Client: The surface our minibinder covers is a patch of strands, loops and a short helix on a mitochondrial inner membrane protease subunit from Tylenchoidea.

The target: MQKSKIFLRRAIHATGIFCTCTAFFDLIGCPMSISGISMLPTLIPGDVVWISKIFSKPATGDIFVFTAPPDPTKNHIKRIVALEGDTARTKQGGRVLVPKNHIWVVSDNAKCPTVLDSRAYGPVNCGLIVGKATCLIWPPSRWSILKDRRNDEKAQIL

The starting binder: MEFIENYSTSDLSPEEQKEIEDKIMDEFKSKGVELIESKATKPNPNAIKKDSTYHSRKYKADGKIWTLEFWVDKDGNIGNLSLWAEELDQ

Backbone model:
């Protein structure tokens, strides 16, 4: 049947294109919709950010997505405020020297006492990182590069 | 715990990592270590170490909360051992 050979060839090409596209988003980056309030006012529920899977060494002020330590079925998105070799404090006042290959992350929302970040669950192992949030791509009225905020309120790391 | 306070390994053989883990456990036993928590977590499928299982064990000793972390790869090899502590205030 001549038509069955044509359909098979087109199915093979379509599969190849699909696999190439999915590999691109697996390796380079992907969009992510924001659903929580922990990064207010920087990120509002309904925002879409670009998550880059290619990034340089994490630095303070960067926004990262990682597997949530309290519930591994979920992801957290938080800002880095301390790195290896820095001393940081938990909500209980405990002192932690941030180990190698860890980041200390804090929510941008200072007004919500129930948000969970490193002050509750400690330093985050870099192996849990999903990617770096680099820019806000939706809605168009809020298109922007997510810039580091190292000059904000970081003196409260005790 | 003066001899090992903030430790991380990435290139030690499995036997060397096992030996270090056993020494840490022996030291903790002699000081009345209390296991608080033990977790094994499969990371999000998009995470950097998605093909490995993350292990975390928390212990209470010497007025500190210690965390021992390591990764188990798909072949069962243990690697990337880390030990760090939260120092509790008086």
């Amino acid at each position: 049947m001549q038509k069955s050979k044509i359909f098979l060839r087109r199915a093979i090409h379509a599969t190849g294109i699909f696999c190439t596209c999915t590999a691109f988003f697996d390796l380079i980056g992907c969009p992510m919709s924001i659903s929580g309030i922990s990064m207010l006012p920087t990120l509002i529920p309904g925002d879409v950010v670009w998550i880059s899977k290619i990034f340089s060494k994490p630095a303070t002020g960067d926004i990262f997505v990682f597997t949530a330590p309290p519930d591994p079925t979920k992801n957290h998105i938080k800002r880095i405020v301390a790195l290896e070799g820095d001393t940081a404090r938990t909500k209980q006042g405990g002192r932690v020297l941030v180990p190698k290959n860890h980041i200390w992350v804090v929510s941008d929302n200072a007004k919500c006492p129930t948000v969970l970040d490193s002050r509750a669950y400690g330093p985050v192992n870099c192996g849990l990182i999903v990617g770096k949030a680099t820019c806000l791509i939706w809605p168009p009225s809020r298109w922007s590069i997510l810039k580091d905020r190292r000059n904000d309120e970081k003196a409260q790391i005790l | 715990m003066e001899f090992i306070e903030n430790y991380s390994t990435s290139d030690l053989s499995p036997e060397e990592q096992k030996e270090i883990e056993d020494k840490i456990m022996d030291e903790f036993k002699s000081k009345g270590v209390e296991l608080i928590e033990s977790k094994a977590t499969k990371p999000n499928p998009n995470a950097i170490k998605k093909d490995s299982t993350y292990h975390s064990r928390k212990y209470k000793a010497d007025g500190k909360i210690w965390t021992l972390e390591f990764w188990v790869d798909k072949d069962g090899n243990i690697g990337n051992l880390s030990l760090w502590a939260e120092e509790l205030d008086q």

Consultant: All structures and binding outcomes here come from computation, not measurement. Each mutant is compared with the parent, the best design so far, and its swaps are kept only if it does better.

Client: Take N6Q with K49F. Binder Asn6 hydrogen-bonds to target Leu97's backbone and touches Pro99, while binder Lys49 pairs backbones with target Gly127.

Consultant: Predicted binding is about the same. Gln6 keeps the hydrogen bond but leaves Pro99. Phe49 keeps the pairing, probably because it needs no particular side chain.

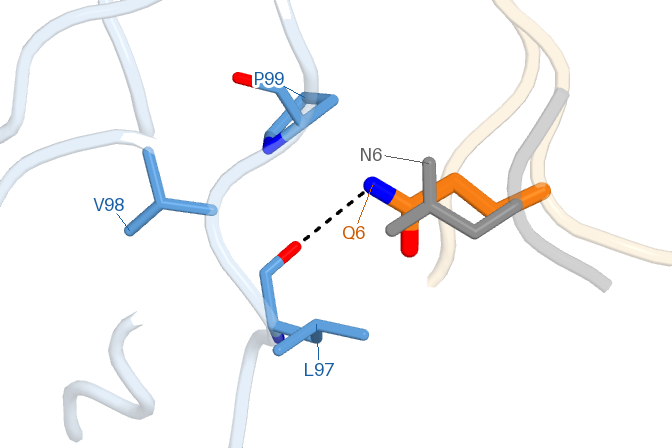
N6Q beside target Leu97, Val98 and Pro99, with the old side chain gray, the new one orange and target residues blue. In every panel, a dashed line is a polar contact in that particular model; only those that persist from model to model count as bonds in the text.

Client: What about I48L and D89E? Binder Ile48 rests against target Ile129 and pairs backbones with it, and binder Asp89 forms a salt bridge with target Arg89.

Consultant: No real change is predicted. Leu48, similar in size, keeps both contacts. Glu89 loses the salt bridge, which therefore looks dispensable.

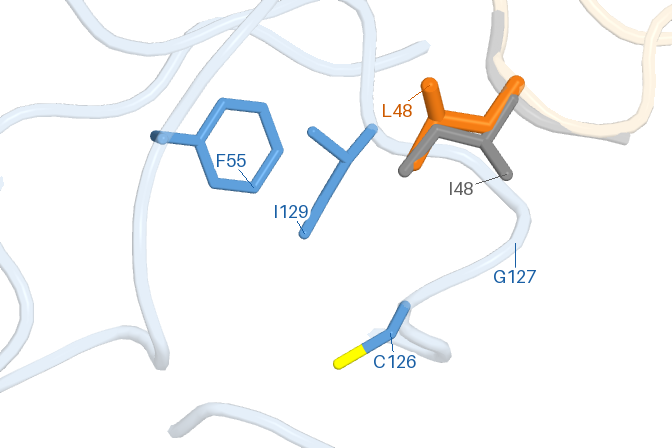
I48L beside target Phe55, Gly127 and Ile129.

Client: And I48F, at that Ile129 contact, with E86S? On a binder strand, Glu86 hydrogen-bonds to target Thr90 and lies against Gly94 and Val96.

Consultant: This mutant is predicted to bind more weakly. Phe48 holds Ile129 and adds target Phe55, but Ser86 hardly reaches the target. Binder Glu87 and Asp89 lose their bonds to target Arg95 and Arg89. The small serine may loosen this strand, though the bulky ring could also be responsible.

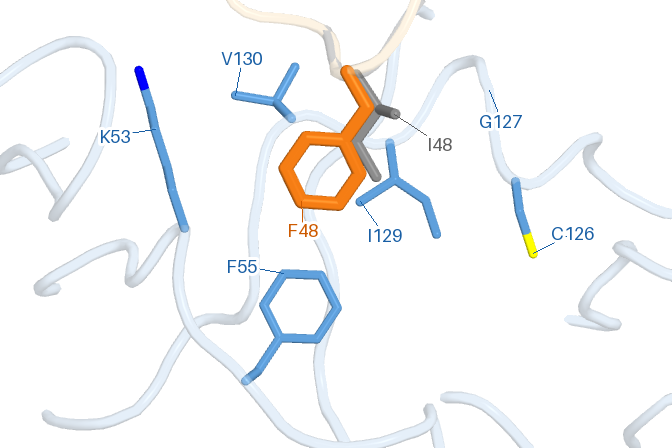
I48F beside target Phe55, Ile129 and Val130.

Client: Suppose we pair A47E with A85I. Binder Ala47 sits on target Leu128, and binder Ala85 only grazes target Arg95 through Leu97.

Consultant: The pair is predicted to bind more weakly. Ile85 adds nothing, Glu47 touches target Val130 instead of Leu128, and binder residues 48 and 49 lose their backbone pairing. A larger, charged residue beside a leucine plausibly displaces the loop, but neither swap appears alone.

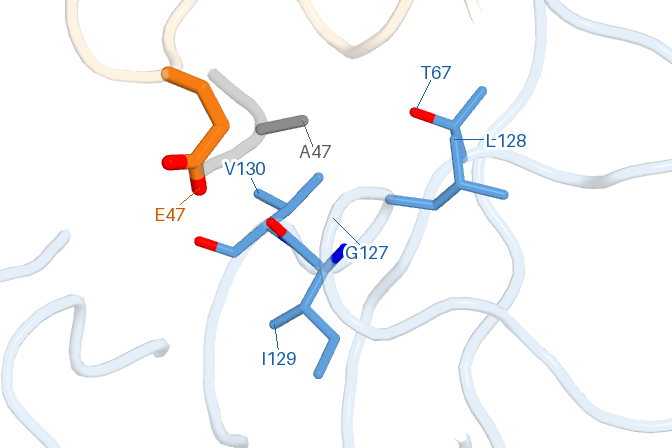
A47E beside target Leu128, Ile129 and Val130.

Client: How about K42R and E87R? Binder Lys42 brushes target Pro72. Binder Glu87 meets target Arg95 through packing, backbone pairing and a salt bridge.

Consultant: Predicted binding holds steady. Arg42 remains peripheral, and Arg87 keeps the pairing despite facing a like charge. New salt bridges, from binder Asp89 to target Arg95 and binder Asp11 to target Lys100, may compensate.

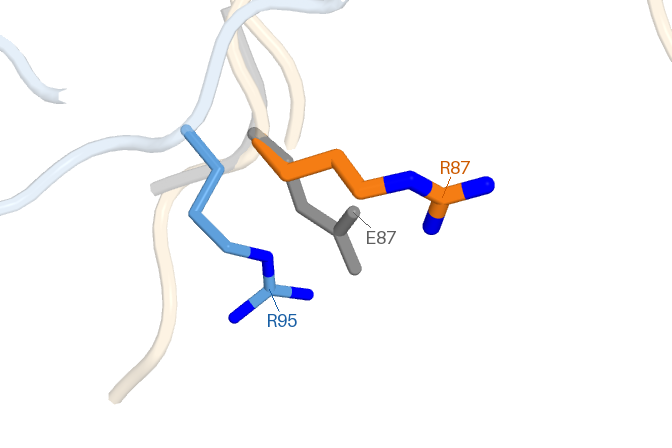
E87R beside target Arg95.

Client: Then P43V with E87V, again opposite target Arg95? In a binder loop, Pro43 leans on target Leu128.

Consultant: It is predicted to bind about as well as the parent. Val43 makes only glancing contact, and Val87 retains just the backbone pairing, suggesting that this matters more than charge.

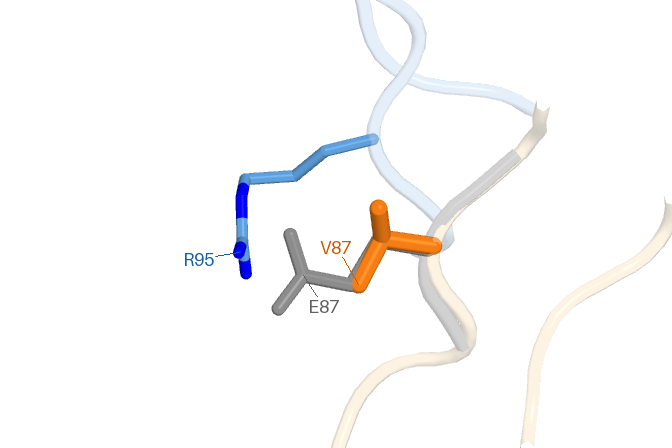
E87V beside target Arg95.

Client: Consider W84L and D89Q. Binder Trp84 covers target Val96, Pro99 and Pro123, and Asp89 has its bridge to target Arg89.

Consultant: Here the binder is predicted to bind more weakly. Leu84 keeps the prolines and trades Val96 for target His102, while Gln89 gives up the bridge and touches target Gly93. Since Glu89 loses that bridge harmlessly, poorer nonpolar coverage by leucine is the likelier cause, though unproven.

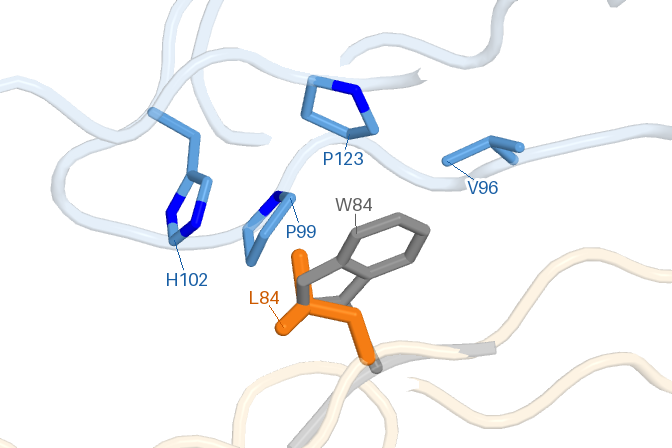
W84L beside target Val96, Pro99, His102 and Pro123.

Client: What of W84M, on the same patch, with E69L? Binder Glu69 touches and hydrogen-bonds to target His102.

Consultant: Predicted affinity barely moves. Leu69 still touches His102, without the bond. Met84 reaches all of tryptophan's partners, so a long, flexible nonpolar chain may suffice.

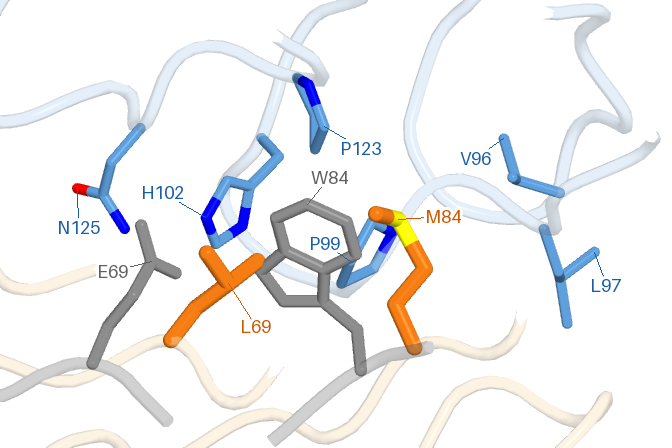
W84M and E69L beside target Val96, Pro99, His102 and Pro123.

Client: And I48M with E87R, where the parent grips target Ile129 and Arg95?

Consultant: Again, little difference is predicted. Met48 reproduces isoleucine's contacts, and Arg87 stays paired with Arg95 despite the like charge. Both sites seem tolerant while their backbones stay engaged.

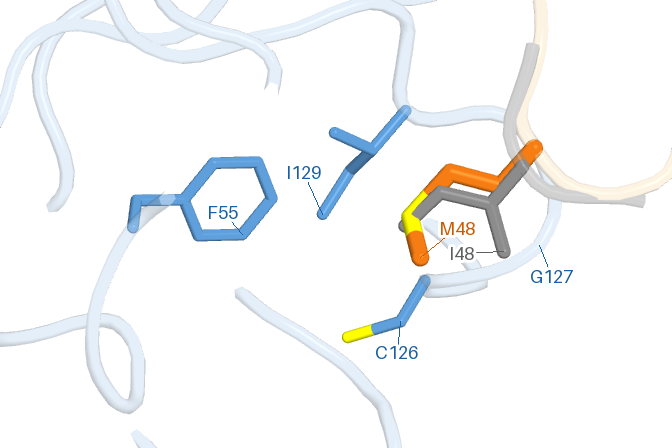
I48M beside target Phe55, Gly127 and Ile129.

Client: Take K39M and E87D. Binder Lys39 skims target Pro69 and Pro70, and Glu87 bridges to target Arg95.

Consultant: The mutant is predicted to match the parent. Met39 stays marginal. Asp87 keeps the backbone pairing but forms no salt bridge, perhaps being too short.

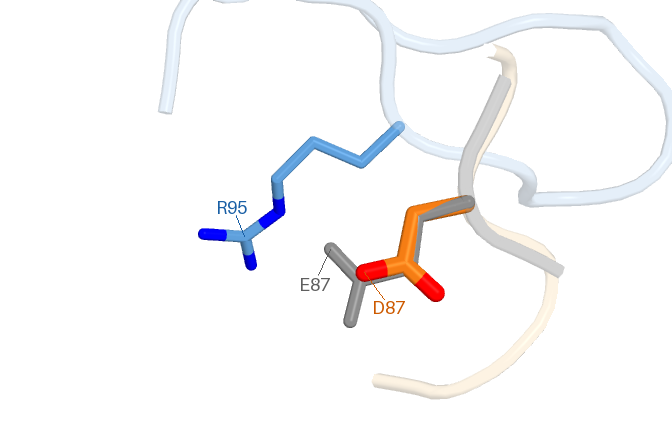
E87D beside target Arg95.

Client: What if E87D comes with N6S, changing the contacts to target Arg95, Leu97 and Pro99?

Consultant: Binding is predicted to stay level. Asp87 behaves as before, and Ser6 touches Pro99 without bonding to Leu97, so that bond appears optional.

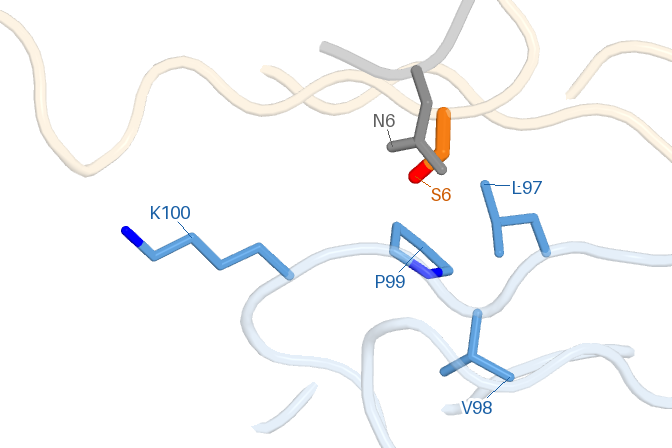
N6S beside target Leu97, Pro99 and Lys100.

Client: And P43F with E87H, replacing the residues against target Leu128 and Arg95?

Consultant: Neither gain nor loss is predicted. Phe43 finds no lasting contact, and binder Asn44 lets go of target Asn75 and Val130. His87 both pairs with and lies against Arg95, which may help preserve the fit.

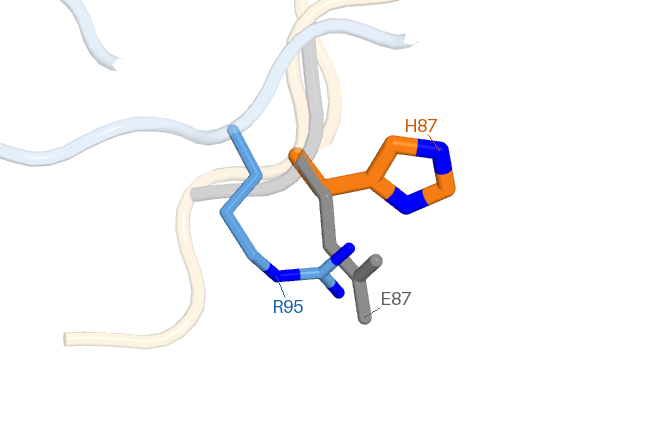
E87H beside target Arg95.

Client: How do N6E and E86D fare? Asn6 bonds to target Leu97, and Glu86 to target Thr90.

Consultant: They leave predicted binding roughly unchanged. Glu6 scarcely meets Leu97, and Asp86 retains only target Val96. Losing the Thr90 bond thus seems insufficient to explain the serine mutant's result.

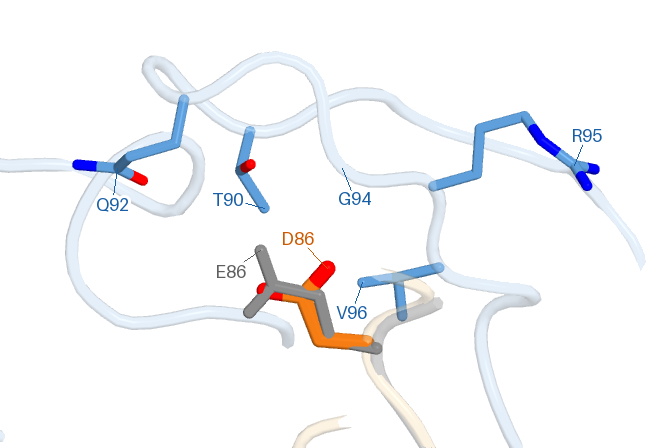
E86D beside target Thr90, Gly94 and Val96.

Client: Now S10Q and Y54E. Binder Ser10 has no regular target contact, while Tyr54, on a binder strand, lies against target Asn125 and Leu128.

Consultant: This one is predicted to bind more tightly and becomes the parent. Gln10 grazes target Asn101, and Glu54 only skims tyrosine's partners. Binder Ile48 gains a backbone bond to target Gly127, and binder Glu69 shifts toward Asn125. Removing the ring may let its neighbors settle, but the contacts give no clear explanation.

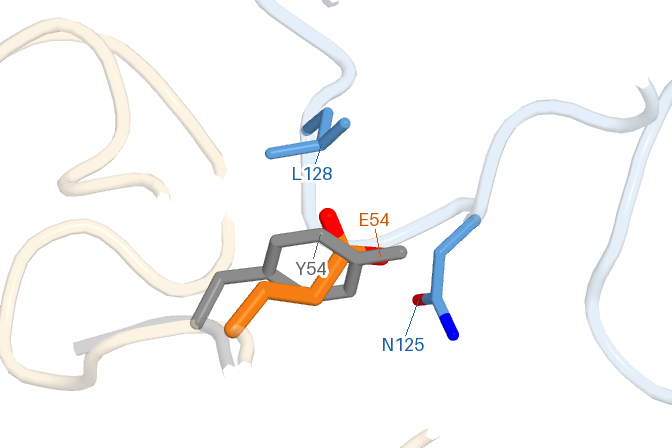
Y54E beside target Asn125 and Leu128.

Client: On that parent, what about N44D and L88W? Binder Asn44 hydrogen-bonds to target Thr67 and Asn75 and touches Val130. Binder Leu88 has no steady target partner.

Consultant: The mutant is predicted to bind more tightly, so both swaps carry forward. Asp44 keeps those contacts and fits closer against Asn75. Trp88 hydrogen-bonds to target Gln92's backbone and rests on Gly94. Glycine leaves room for a flat ring, which may help, although either swap could contribute.

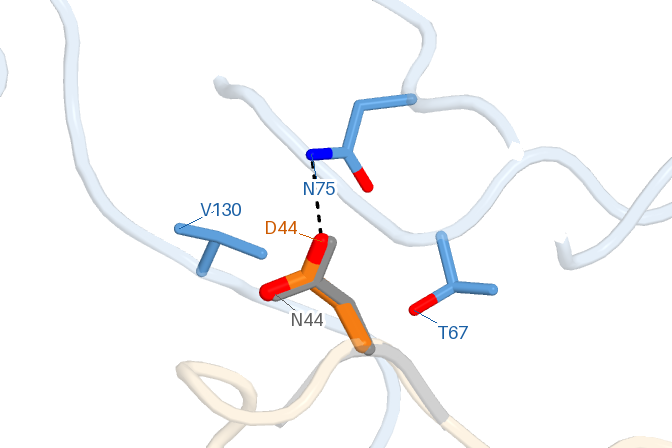
N44D beside target Thr67, Asn75 and Val130.

Client: And E21A with E69L? Glu21, in the binder's helix, makes no stable target contact. Binder Glu69 now hydrogen-bonds to target His102 and Asn125.

Consultant: Together they are predicted to bind more tightly, and both stay. Ala21 remains out of contact, Leu69 only brushes those residues, and binder Trp71 regains a hydrogen bond to Asn125 lost in the S10Q/Y54E mutant. Removing glutamate may free Asn125, and alanine may steady the helix. E69L brings no gain alongside W84M, so context probably matters.

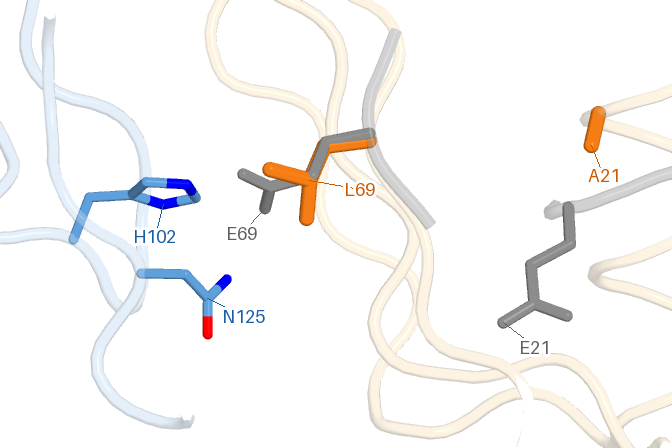
E69L, made with E21A, shown with target His102 and Asn125.

Client: Which design is best overall?

Consultant: That last one, carrying S10Q, E21A, N44D, Y54E, E69L and L88W. It is predicted to bind far more tightly than the start, with a confidently modelled interface.

Its sequence: MEFIENYSTQDLSPEEQKEIADKIMDEFKSKGVELIESKATKPDPNAIKKDSTEHSRKYKADGKIWTLLFWVDKDGNIGNLSLWAEEWDQ

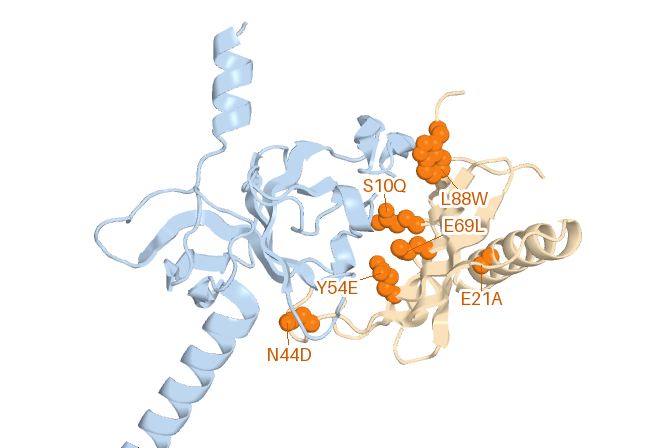
The final complex, with the target pale blue, the binder pale orange and changed side chains as orange spheres.

Client: So what does this target want from a binder?

Consultant: The predictions favor backbone pairing, from binder residues 48 and 49 to target Ile129 and Gly127, and from residue 87 to target Arg95. Position 48 accepts isoleucine, leucine or methionine, and 87 accepts varied side chains of either charge.

Around those anchors, they favor small Ala47 against target Leu128, Trp71 over target Asn125 through Leu128, and tryptophan or methionine at 84 over target Pro99 and Pro123. An acidic residue suits 86, by target Val96. The best design also has Asp44 at target Asn75, Trp88 on target Gly94, and Glu54 and Leu69, though each arrives with a second swap.

The combinations to avoid are I48F with E86S, A47E with A85I, and W84L with D89Q. The first two break backbone pairing, which the predictions seem to value more than any single salt bridge.